Student: One arginine on a target helix meets both chains of this antibody Fv. What are we looking at?

The target, a Brevundimonas response regulator transcription factor: MAVADLDEEDRPALTPRERDVVRWTAQGLTTRDMGALMGISPHTVGEHLKNIRRKLGTQNSAHTIAVAYRCGELTID

The starting Fv: VH: DVQLQESGPGLVKPSQSLSLTCSVTGYSITSGHHWSWIRQFPGNKLEWMGYISSRGRTRFNPSLKSRFSITRDTSKNQFFLKLNSVTTEDTATYYCTRLKKYTLEFDFWGQGTSVTVSS VL: DIQLTQTTSSLSASLGDRVTISCRASQDIRNDLNWYQQKPDGTVKLLIYYASILQSGVPSRFTASGSGRDYSLAISNLEQEDIATYFCQQDLRYPFTFGGGTKLEIK

Tutor: That is R70, which salt-bridges to VL D32 and VL D91. Binder residues carry VH or VL, unmarked ones are the target's, and numbering is sequential along each chain. All structures and outcomes here are computed predictions about the interface, not measurements.

Student: The first step changes VL L to F at position 92 and R to Q at 93. The leucine grazes A2 and V3, and the arginine rests on A2.

Tutor: Binding is expected to be about the same, so the start remains the parent. VL F92 brushes M1 and V3, while VL Q93 has no lasting contact.

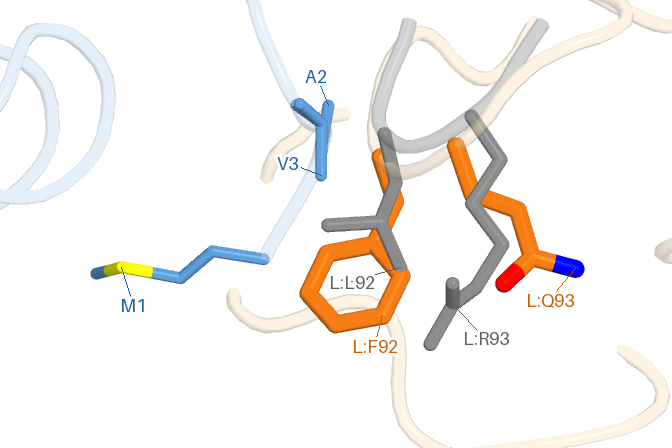
VL L to F at 92 and R to Q at 93 near M1, A2 and V3, with old side chains gray, new ones orange and target residues blue. In every panel, a dashed line is a polar contact in that particular model; the text goes by what most predictions agree on, which may be fewer bonds.

Student: What about VH T to N at 103, with VL Y to I at 49 and Y to K at 94? The first two touch H63, the third V3.

Tutor: A far weaker binder is expected. No reliable pose emerges, so contacts cannot explain it.

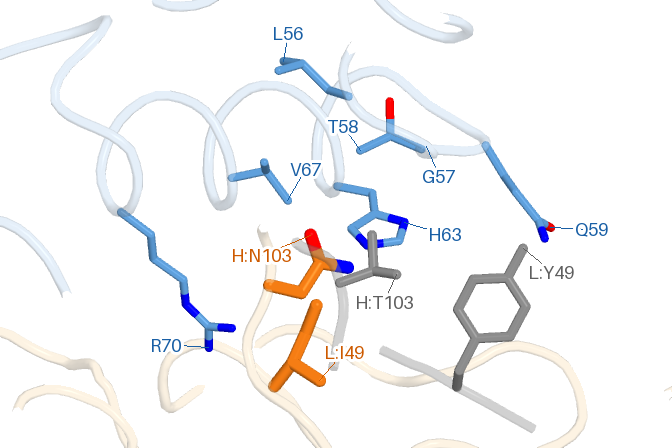
VH T to N at 103 and VL Y to I at 49, near H63 and R70.

Student: And VH R to Y at 55, with VL Y to M at 50 and R to W at 93? These meet E9 and D10, the helix around H63, and A2, respectively.

Tutor: This is expected to be a much weaker binder, and its placement is too uncertain to say why.

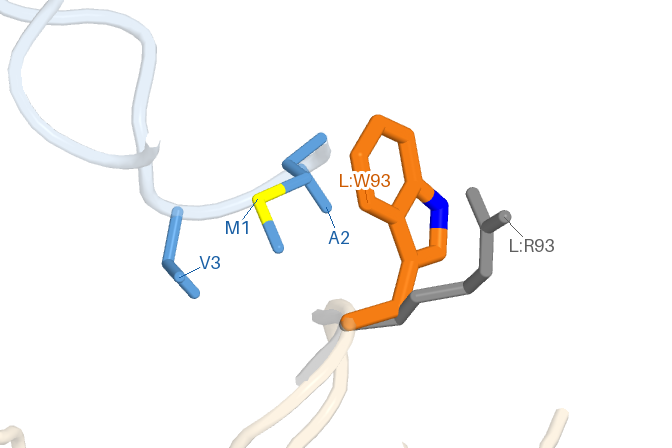
VL R to W at 93, overlaid on the parent's pose beside M1, A2 and V3.

Student: Next come VH Y to A at 102, and VL Y to D at 49 and Y to R at 50. The first nestles against L6, P12, L56 and C71; the others touch H63.

Tutor: Expect a far weaker binder, again without a dependable pose. Removing three rings probably costs too much packing.

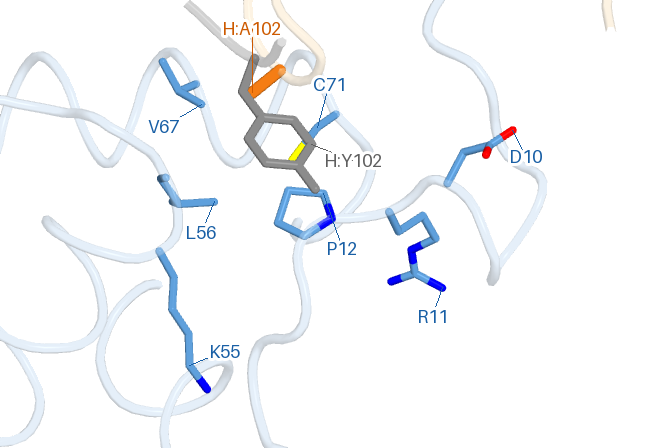
VH Y to A at 102, near P12, L56 and C71.

Student: Suppose VL takes D to F at 32 and R to F at 93, which contact R70 and A2, respectively?

Tutor: It is expected to be a stronger binder and becomes the parent. VL F32 lies against A66 and R70, and VL F93 covers M1, A2 and V3. Together, the rings seem to outweigh the lost salt bridge.

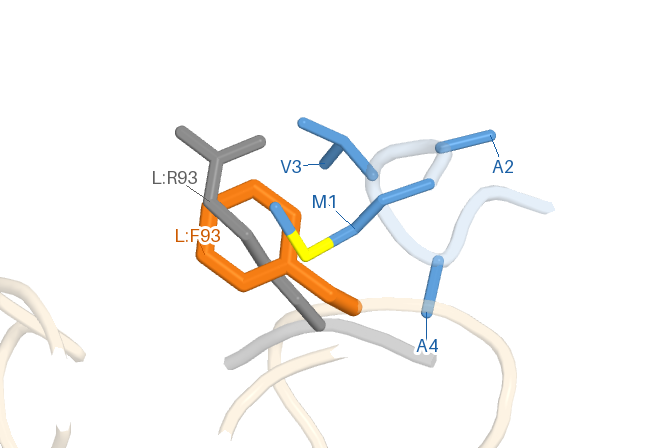
VL R to F at 93, beside M1 through A4.

Student: Then VL Y to F at 50, on H63 and A66, and L to M at 92, whose backbone hydrogen-bonds to A4?

Tutor: A stronger binder is expected, and both mutations carry forward. VL F50 also reaches A62, while VL M92 keeps the backbone bond. A less polar ring may suit those alanines, though neither mutation is isolated.

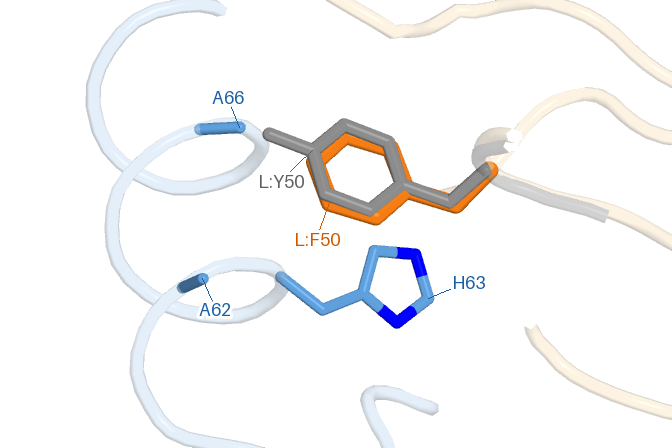
VL Y to F at 50, beside A62, H63 and A66.

Student: How about VL F to D at 32, D to G at 91 and F to R at 93? The first two meet R70, the third M1 through V3.

Tutor: That is expected to be a far weaker binder. R70 regains a salt bridge at VL 32 but loses one at VL 91, and VL R93 misses A2. Losing the rings may also matter.

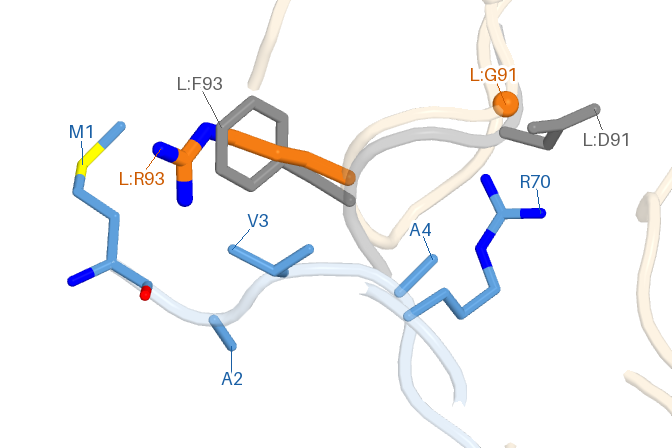
VL F to R at 93 and D to G at 91, with M1 through A4 and R70.

Student: And replacing just those rings, VL F to D at 32 and F to V at 93?

Tutor: Still a much weaker binder, by prediction. VL D32 pairs with R70 and VL V93 touches M1 through V3, suggesting that one or both positions favor aromatic bulk.

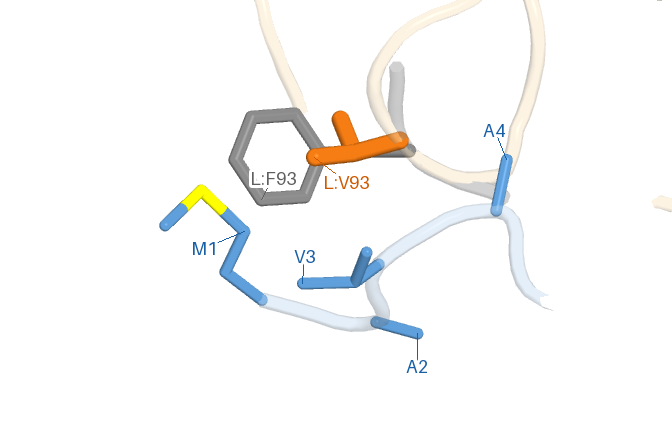
VL F to V at 93, beside M1 through A4.

Student: This step has VH Y to G at 102 and L to V at 104, plus VL Y to F at 49. Their partners include L6 and L56, R70, and H63, respectively.

Tutor: The expectation is a far weaker binder. VH G102 retains only its backbone bond to R70. The other two keep their contacts, making the missing ring the likeliest cause.

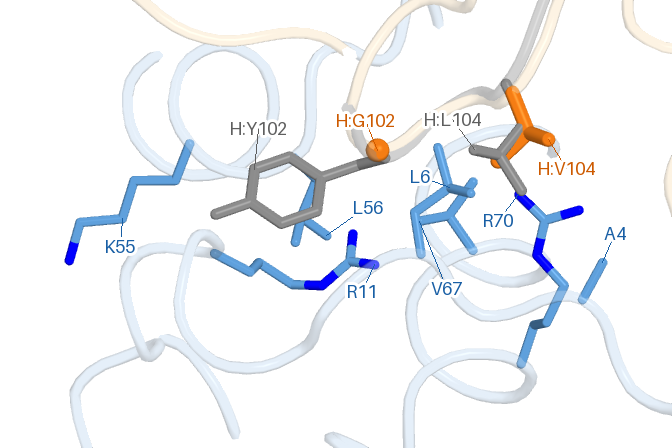
VH Y to G at 102 and L to V at 104, near L6, L56 and R70.

Student: What of VH H to R at 34 and S to N at 53, with VL R to Y at 30? Only the histidine reaches the target, grazing D10.

Tutor: This is expected to be a stronger binder, and it is the new parent. VH R34 salt-bridges to D7, VH N53 hydrogen-bonds to D7 and E9, and VL Y30 makes no stable contact. VH Y51 also engages D7, while VH Y102 leaves D10, P12 and C71 for A13. Better pairing with the acidic patch probably helps.

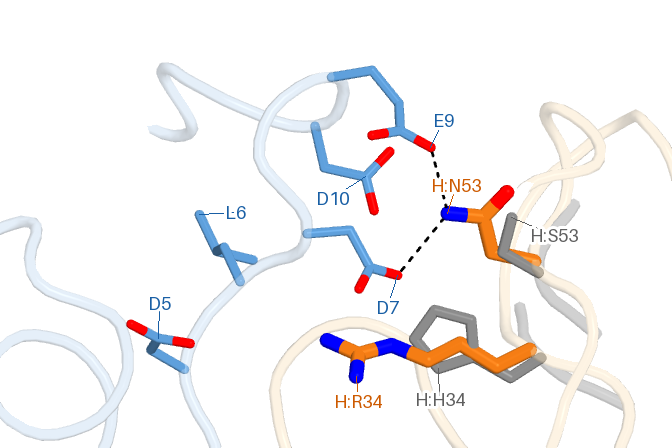
VH S to N at 53 and H to R at 34, near D7, E9 and D10.

Student: Now VH N to S at 53 and L to Y at 104, with VL F to R at 93? They contact D7 and E9, A4 and R70, and M1 through V3, respectively.

Tutor: A much weaker binder is predicted. VH Y104 adds contacts with D5 and L6, but the hold on D7 and the target's N-terminus loosens, which likely costs more.

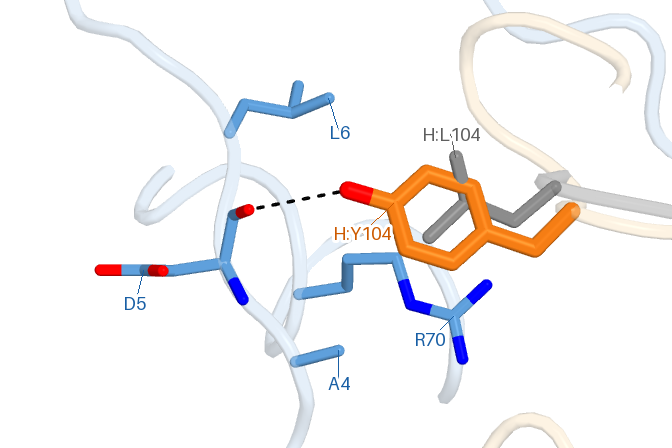
VH L to Y at 104, among A4, D5, L6 and R70.

Student: Consider VH R to G at 59 and Y to G at 102. The arginine skims D7; the tyrosine sits against L6, A13, K55 and L56.

Tutor: It is expected to be a weaker binder. The backbone bond to R70 survives, but the ring's packing disappears, again the probable reason.

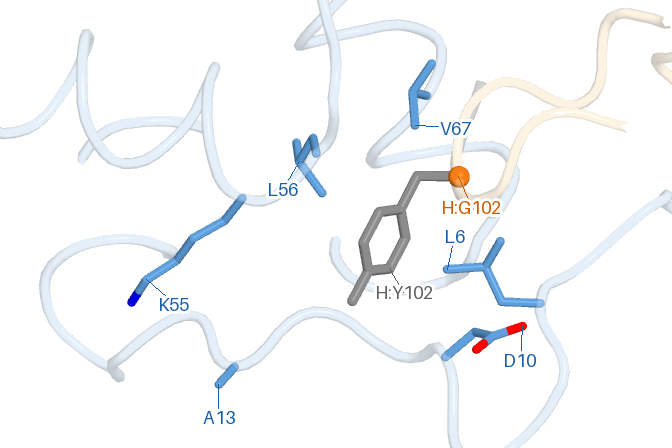
VH Y to G at 102, near L6, A13, K55 and L56.

Student: What if VH takes R to S at 34, R to K at 57 and T to E at 103? The arginines pair with D7 and E9, and the threonine touches T58 and H63.

Tutor: Expect a far weaker binder. VH S34 releases D7, VH K57 switches to it, and VH E103 shifts to G57. Either the rearranged charge pairs or the lost packing could be responsible.

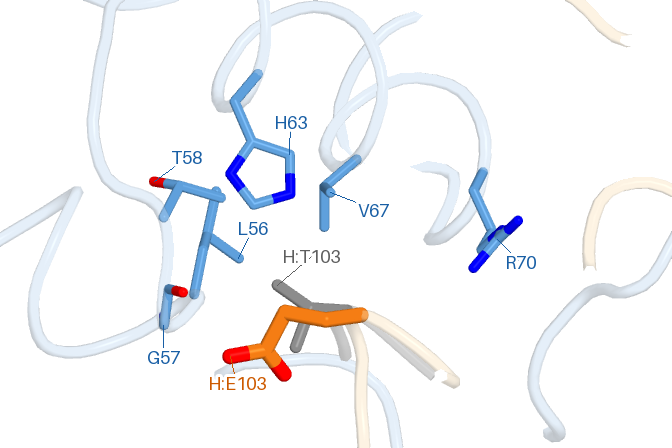
VH T to E at 103, near G57, T58 and H63.

Student: And VH T to I at 103, on T58 and H63, with L to V at 104, on A4 and R70?

Tutor: This too is expected to be a much weaker binder. VH I103 trades T58 for G57, VH V104 misses A4, and VH R34 loses D7. The loop seems sensitive to side-chain shape.

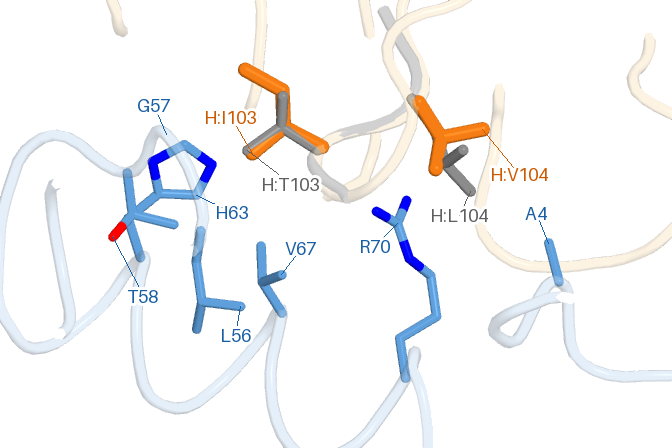
VH T to I at 103 and L to V at 104, near A4, T58 and R70.

Student: How about VH R to L at 59, which skims D7, and VL I to L at 53, against Q59 and H63?

Tutor: Predicted binding is essentially unchanged, and the parent stays. VH L59 makes no lasting contact and VL L53 keeps both partners, so apparently little is lost.

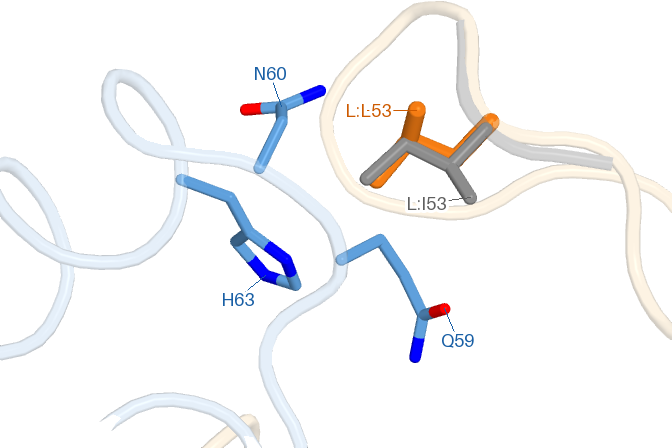
VL I to L at 53, beside Q59, N60 and H63.

Student: Which design comes out best?

Tutor: The one from the tenth step, expected to be a far stronger binder than the start. It carries VH R34 and N53, and VL Y30, F32, F50, M92 and F93.

Its sequences: VH: DVQLQESGPGLVKPSQSLSLTCSVTGYSITSGHRWSWIRQFPGNKLEWMGYINSRGRTRFNPSLKSRFSITRDTSKNQFFLKLNSVTTEDTATYYCTRLKKYTLEFDFWGQGTSVTVSS VL: DIQLTQTTSSLSASLGDRVTISCRASQDIYNFLNWYQQKPDGTVKLLIYFASILQSGVPSRFTASGSGRDYSLAISNLEQEDIATYFCQQDMFYPFTFGGGTKLEIK

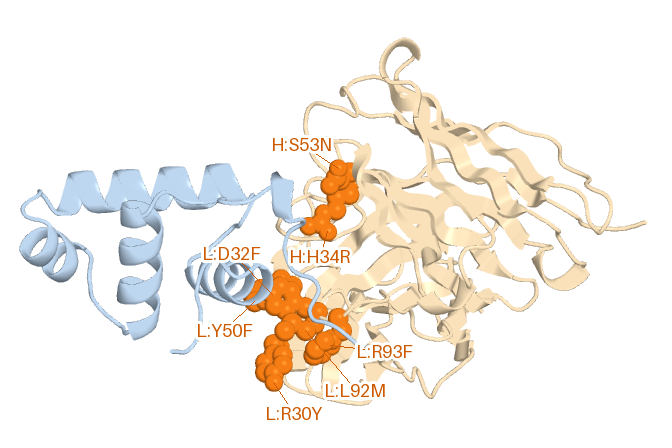
The final complex, target pale blue and binder pale orange, with mutated side chains as orange spheres.

Student: So what does this target want?

Tutor: The predictions favor surrounding R70 with a ring at VL 32, an acid at VL 91 and backbone bonds from VH 102 and 103. They favor aromatics at VL 93 for the N-terminus, VL 50 for the helix around H63, and VH 102 for L6 and L56. The acidic D7, E9 and D10 suit positive charges at VH 34, 57 and 101, with a hydrogen-bond donor at VH 53. Avoid stripping those rings or reshaping VH T103 and L104, remembering that these mutations come in groups, so individual roles are inferred.